Q: The target is the twitching motility response regulator PilH, from Gammaproteobacteria.

Target sequence: MSAIKTILIADDSQTERLYLSRILQDAGYQVIVATSGNEARILAETHQPDVIFLDIIMEDGDGYQTCRNLRRQPATATTPIIMVSSKSNPVDMQWAKKLGANHYLVKPYTPGAILAQLTAL

Starting minibinder: SLTIREQLQVALAEYQDMHRGAARHKRSLIADQGEFADQNEFRELLSELIGLIRIAEGQIADTERKLA

This is the structural model for those sequences.
């Protein structure tokens, strides 16, 4: 937790990527950005980020599929994954955890809520 | 403050959304069956989704009876 330095964000929305990146950069983290689930898998394997924020809705597939695929990759099998979604449905939250997500964050979020997710890891 | 009927209508909508979510995850899981090296893992996940669907169906039916 105190060793968190590099964070990957996977989100196909430029506005949301910029907002989350700003919060994390202002807190002192290095940010890597992916715009799709496929790019997220590639960049996570290459850069070995300490944490992945993974948006559930992306154009090349949903984040649940990406989360499961990251857990199947040996290089990222234990990397903390925080799912991000506008859905607060308990079934969606429970399913994310079943597929290997560590936390589930509901939009809209504040800077404090994002940073609290990292503290709780 | 919400009336009892309004509270039941909100709960019904929530249960219906839960049912829809579980059904969506079940469809996605079945579509990915061929990507599971361990079919026991697939069956465990499928069984969990079927259970969640049945729970949501029961909650919907119970709430509908109270609204009737």
């Amino acid at each position: 937790m105190s060793a968190i330095k590099t964070i990957l964000i996977a989100d196909d929305s430029q506005t949301e990527r910029l907002y989350l990146s700003r919060i994390l950069q202002d807190a002192g983290y290095q940010v890597i950005v992916a715009t799709s689930g496929n790019e997220a898998r590639i960049l996570a394997e290459t850069h070995q980020p300490d944490v992945i924020f993974l948006d559930i809705i992306m154009e090349d597939g949903d984040g649940y599929q990406t989360c499961r695929n990251l857990r199947r990759q040996p290089a990222t099998a234990t990397t903390p994954i925080i799912m991000v979604s506008s859905k607060s449905n308990p079934v969606d939250m429970q399913w994310a955890k079943k597929l290997g997500a560590n936390h589930y964050l509901v939009k809209p979020y504040t800077p404090g809520a994002i940073l609290a997710q990292l503290t709780a890891l | 403050s919400l009336t009892i009927r309004e509270q039941l209508q909100v709960a019904l909508a929530e249960y219906q959304d839960m049912h829809r979510g579980a059904a969506r995850h079940k469809r996605s899981l079945i579509a990915d069956q061929g990507e599971f090296a361990d079919q026991n893992e697939f069956r465990e996940l499928l069984s969990e989704l079927i259970g969640l669907i049945r729970i949501a169906e029961g909650q919907i039916a119970d709430t509908e009876r109270k609204l009737a």

A: Each effect rests on a model's assessment of a predicted interface, so structures and outcomes alike are computed, not measured.

Q: What do the binder mutations Asp17→Glu and Leu45→Lys do?

A: Asp17, in helix 1, hydrogen-bonds to target Asn89; Leu45, in helix 2, lies against target Trp95 and Lys98. The pair is predicted to weaken binding, and no reliable pose emerges. A lysine beside Lys98 may be repelled, but neither mutation is isolated.

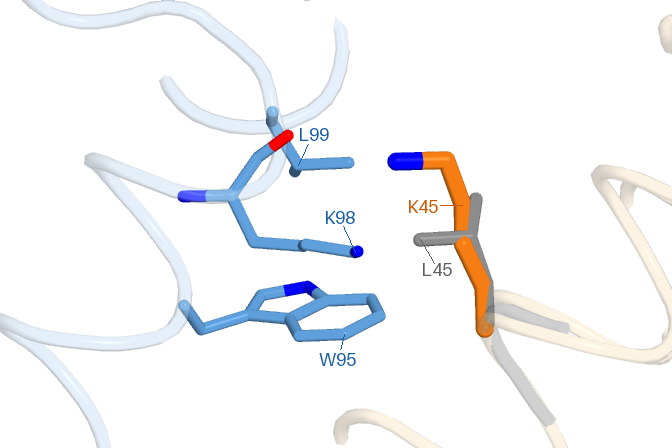
Leu45→Lys overlaid on the earlier pose, with the old side chain gray, the new one orange, and target Trp95, Lys98 and Leu99 blue. Only one of the repeated predictions is pictured each time, with dashes for its possible hydrogen bonds; the discussion ignores those that don't recur across predictions.

Q: And Ala22→Leu alone?

A: Ala22, in helix 1, grazes target Val91. The mutation is predicted to be deleterious. The binder's placement becomes uncertain, and that faint contact doesn't explain why.

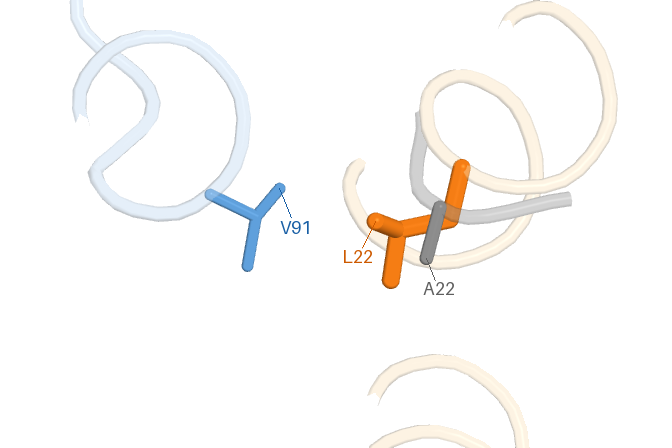
Ala22→Leu beside target Val91.

Q: What about Glu14→Met with Met18→Glu?

A: In helix 1, Glu14 has no stable partner, while Met18 rests on target Asn89, Pro90 and Val91. This step is predicted to weaken binding. A charge may suit that partly nonpolar patch poorly, though there is no dependable pose to check.

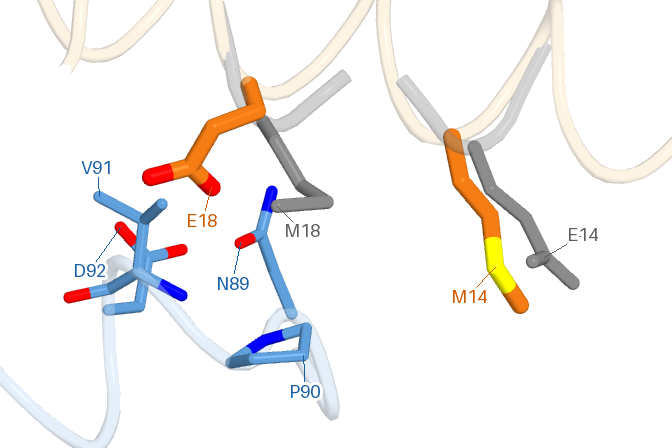
Met18→Glu and Glu14→Met overlaid on the earlier pose, with target Asn89, Pro90, Val91 and Asp92.

Q: His25→Met with Glu48→Asp?

A: His25, in helix 1, touches target Tyr64 and Trp95 and hydrogen-bonds to Asp92. Glu48, in helix 2, hydrogen-bonds to target Gln94 and forms a salt bridge with Lys98. Together the mutations are predicted to be deleterious, possibly because both disturb polar contacts.

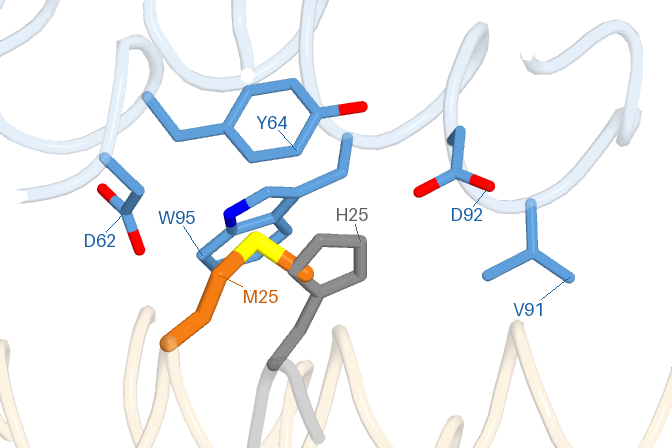
His25→Met near target Tyr64, Asp92 and Trp95.

Q: What does Glu48→Asp do by itself?

A: Changing only this partner of target Gln94 and Lys98 is also predicted to weaken binding. Aspartate keeps the charge but is one carbon shorter, so reach probably matters.

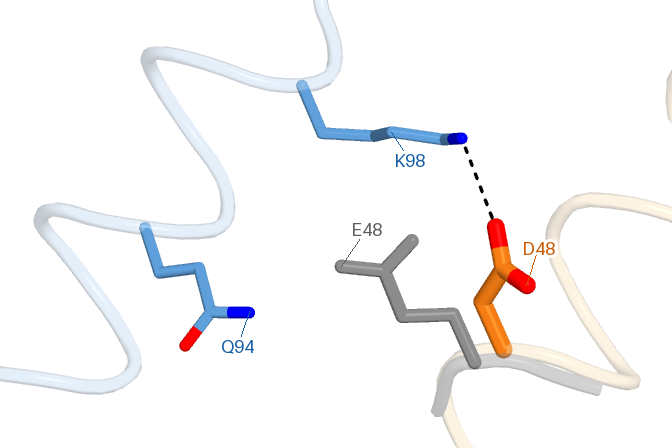
Glu48→Asp with target Gln94 and Lys98.

Q: How about Ser28→Lys with Leu49→Val?

A: Ser28, in helix 1, makes no lasting contact; Leu49, in helix 2, leans on target Trp95. The predicted effect is deleterious. Valine may fall short of the ring, although the added lysine could also be responsible.

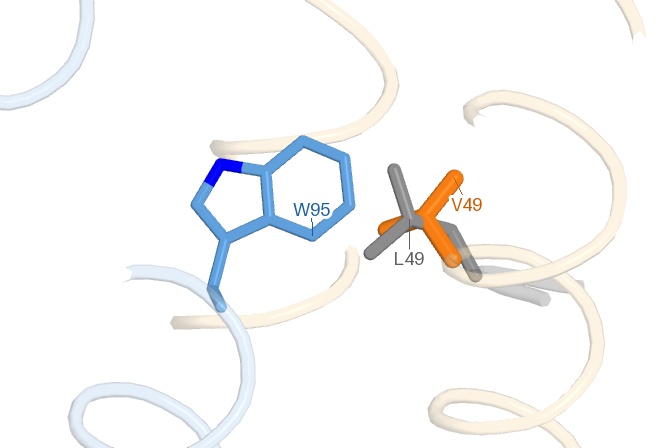
Leu49→Val beside target Trp95.

Q: Asp17→Gly with Leu45→Phe?

A: Asp17 bonds to target Asn89, and Leu45 meets target Trp95 and Lys98. Binding is predicted to weaken. Glycine can destabilize a helix and phenylalanine may crowd the site, but the modelled complex is too uncertain to say.

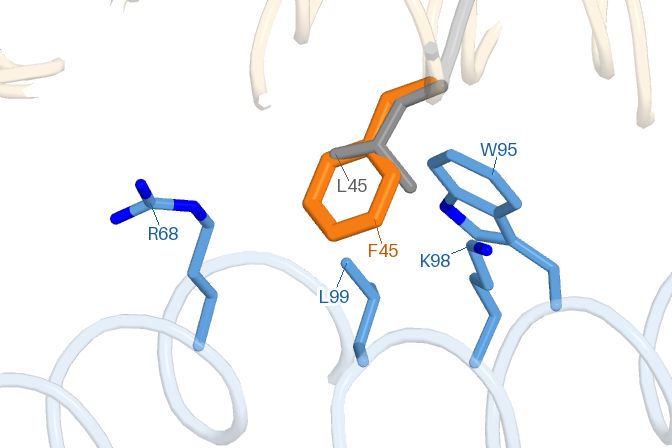
Leu45→Phe among target Arg68, Trp95, Lys98 and Leu99.

Q: And Leu45→Gly with Leu52→Phe?

A: Leu45 covers target Trp95 and Lys98, while Leu52, further along helix 2, brushes target Val91 and Gln94. This step is predicted to be deleterious. All these replacements of Leu45 fare poorly, suggesting leucine fits well, though each comes with a second mutation.

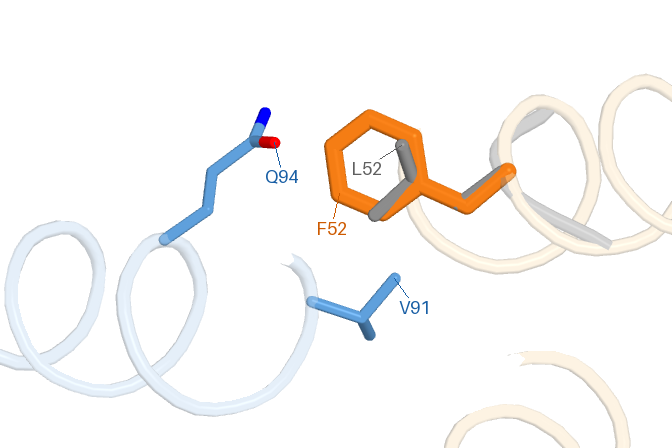
Leu52→Phe overlaid on the earlier pose, near target Val91 and Gln94.

Q: What about His25→Gln?

A: His25 sits against target Tyr64 and Trp95 and bonds to Asp92. Glutamine is predicted to weaken binding. No trustworthy pose results; hydrogen-bonding ability alone apparently cannot replace histidine.

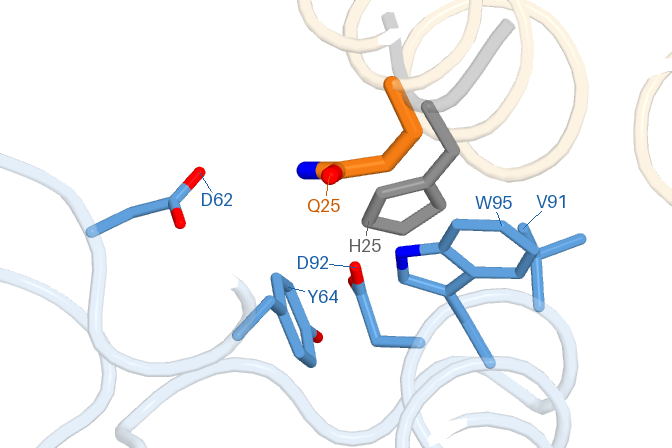
His25→Gln near target Tyr64, Asp92 and Trp95.

Q: Asp32→Leu with Glu48→Asp?

A: Asp32, in helix 1, just reaches target Gln65, and Glu48 engages target Gln94 and Lys98. The combination is predicted to be deleterious. Shortening Glu48 is already unfavorable alone, so this says little about Leu32.

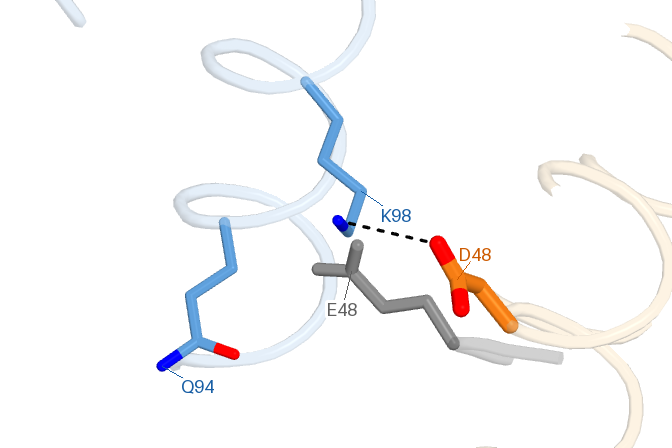
Glu48→Asp beside target Gln94 and Lys98.

Q: His25→Val with Phe36→Glu?

A: His25 contacts target Tyr64, Asp92 and Trp95; Phe36, in the binder's loop, lies against target Arg68. The pair is predicted to weaken binding, perhaps through the loss of packing by both rings. The starting design remains the current lead.

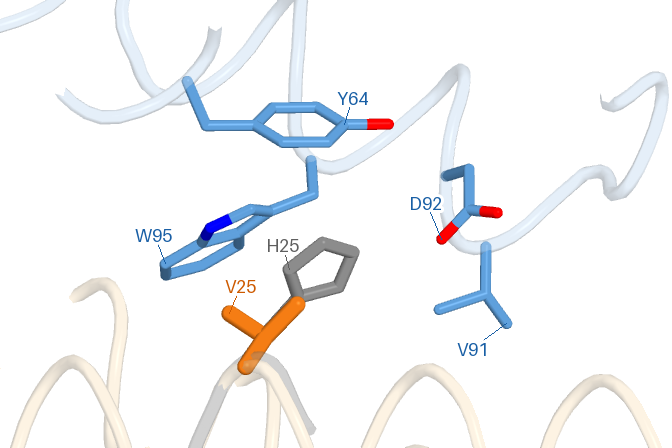
His25→Val overlaid on the earlier pose, with target Tyr64, Asp92 and Trp95.

Q: His25→Glu with Glu44→Asp?

A: His25 has those same partners, and Glu44, in helix 2, has no consistent one. This step is predicted to strengthen binding greatly and becomes the current lead.

The binder shifts. Glu25 lies against target Tyr64 and Trp95, hydrogen-bonds to Trp95 and forms a salt bridge with Arg68, despite the like charge of target Asp62 nearby. Asp44 pairs with target Lys98. Arg68 also gains a hydrogen bond from binder Ser28, packing from Leu29 and a salt bridge from Asp32. In exchange, Asp17 loses its bond to target Asn89, Met18 leaves target Pro90, and Arg24 parts from target Asp92.

A negative charge facing Arg68, which methionine, glutamine and valine lack, plausibly favors the new pose, but Asp44 may share the credit.

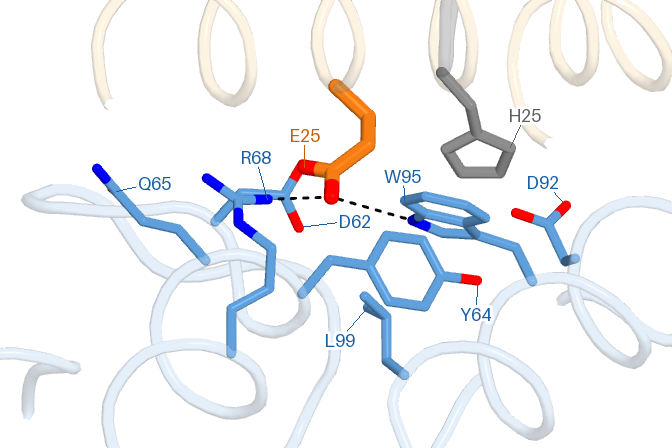
His25→Glu among target Asp62, Tyr64, Arg68 and Trp95.

Q: From there, what do Glu25→Lys and Glu35→Gln do?

A: Glu25 engages target Tyr64, Arg68 and Trp95; Glu35, at the end of helix 1, skims target Arg72. The step is predicted to be strongly deleterious, leaving no well-defined pose. Reversing the charge beside Arg68 probably turns attraction into repulsion.

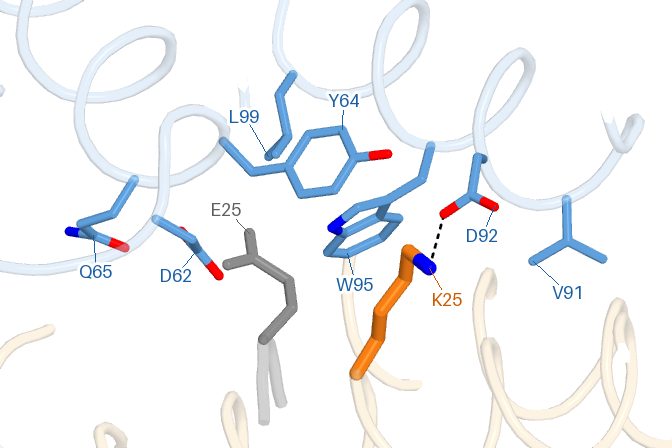
Glu25→Lys near target Asp62, Tyr64 and Trp95.

Q: Met18→Trp with Glu48→Trp?

A: Met18 now rests on target Asn89 and Val91, and Glu48 on target Trp95 and Lys98. Binding is predicted to weaken sharply. One or both bulky rings may not fit, though their placement is unreliable.

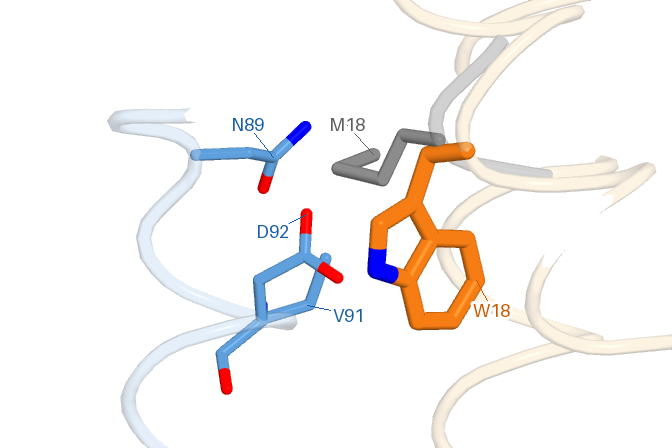
Met18→Trp with target Asn89, Val91 and Asp92.

Q: Ala22→Leu with Gln59→Thr?

A: Neither Ala22 nor Gln59, in helix 2, keeps contact with the target in the current lead. The pair is predicted to be beneficial and is carried forward. Leu22 lightly brushes target Val91 and Asp92, and Thr59 finds no regular partner, so contacts explain little. Ala22→Leu is unfavorable in the starting design; the shifted pose may accommodate it, or Thr59 may contribute.

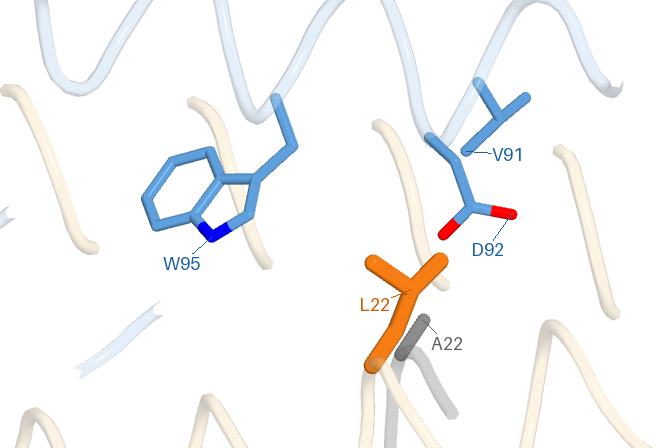
Ala22→Leu near target Val91, Asp92 and Trp95.

Q: What about Met18→Ser?

A: Met18 lies against target Asn89 and Val91. Serine is predicted to strengthen binding and joins the current lead. It hydrogen-bonds to target Asn89 and Asp92, while binder Leu22 and Ile55 settle onto Val91, although Glu48 loses a hydrogen bond to target Gln94. A small hydroxyl side chain, unlike glutamate or tryptophan, may satisfy this polar spot while letting the helices approach.

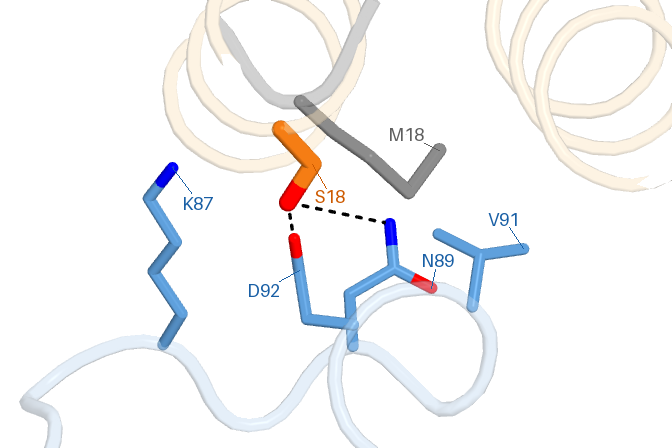
Met18→Ser with target Lys87, Asn89, Val91 and Asp92.

Q: Leu22→Phe with Leu29→Arg?

A: In helix 1, Leu22 contacts target Val91 and Trp95, and Leu29 lies along target Arg68. The predicted effect is strongly deleterious, with no credible pose. Phenylalanine may be too large, and arginine may repel Arg68.

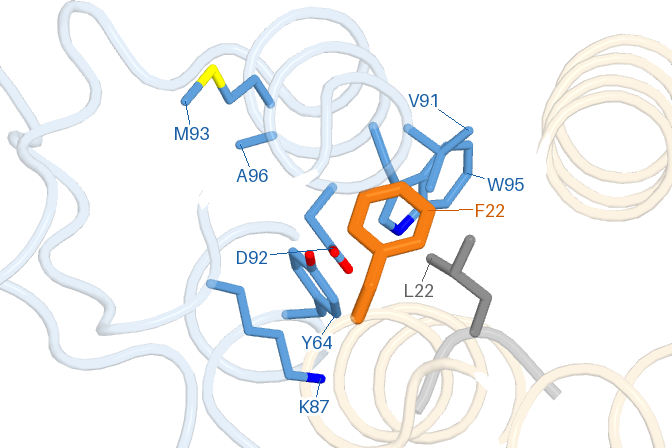
Leu22→Phe overlaid on the earlier pose, near target Val91, Asp92 and Trp95.

Q: Ser18→Leu with Phe36→Trp?

A: Ser18 bonds to target Asn89 and Asp92, and Phe36 now rests on target Arg72. This step is predicted to weaken binding greatly. Trp36 keeps the Arg72 contact, while Leu18 touches target Val91 and Asp92 without serine's hydrogen bonds. Binder Leu45 gains target Leu99, but Leu22 and Ile55 lose Val91, and Leu52 loses target Gln94. That fits a need for a small polar residue at 18, without excluding an effect of Trp36.

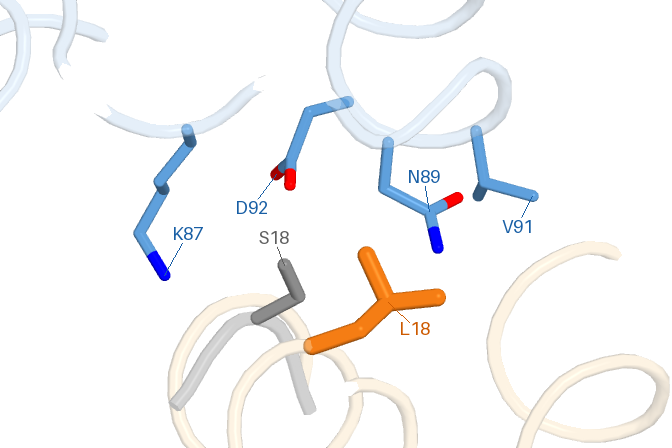
Ser18→Leu with target Lys87, Asn89, Val91 and Asp92.

Q: And Glu35→Val?

A: Glu35 hydrogen-bonds to target Arg72 through its backbone. The mutation is predicted to be neutral, so the current lead stays. Valine keeps that bond, which likely explains the tolerance. Elsewhere, Leu29 gains contact with target Trp95, and Asp17 loses a salt bridge with target Lys87.

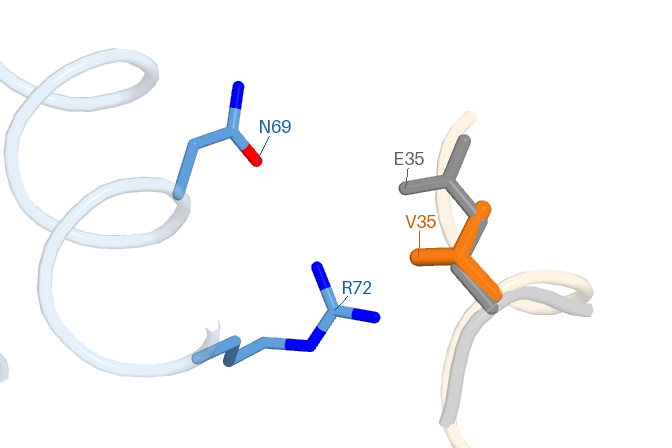
Glu35→Val near target Asn69 and Arg72.

Q: Which design ranks best overall?

A: The one carrying Met18→Ser, Ala22→Leu, His25→Glu, Glu44→Asp and Gln59→Thr. Together these are predicted to strengthen binding greatly over the start, with a confidently modelled interface.

Its sequence: SLTIREQLQVALAEYQDSHRGLAREKRSLIADQGEFADQNEFRDLLSELIGLIRIAEGTIADTERKLA

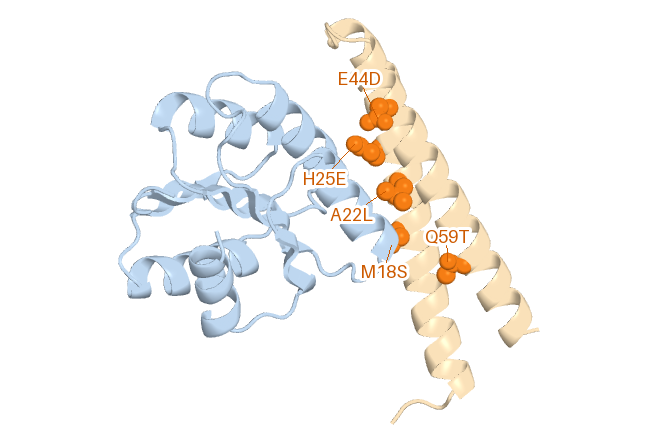
The whole final complex, with the target pale blue, the binder pale orange and side chains that differ from the start as orange spheres.

Q: What does this target want from a binder?

A: The predictions favor aliphatic side chains over target Val91 and Trp95, supplied by binder Leu22, Leu45, Leu49, Leu52 and Ile55. Around them, acidic binder residues meet the target's positive charges: Glu25 and Asp32 with Arg68, Asp44 with Lys98, and Glu41 with Arg72. Small hydrogen-bonding residues fill the polar spots, with Ser18 at target Asn89 and Asp92, and Ser28 at target Gln65 and Arg68. Binder position 35 works through its backbone and tolerates valine.

The predictions disfavor positive charge at binder positions 25 and 29, bulk at 18, an aromatic ring at 22, replacing Leu45, and shortening Glu48 or Leu49. Most of those cautions come from paired mutations, so they are less certain than the single-mutation preferences for serine at 18 and, in the starting pose, glutamate over aspartate at 48.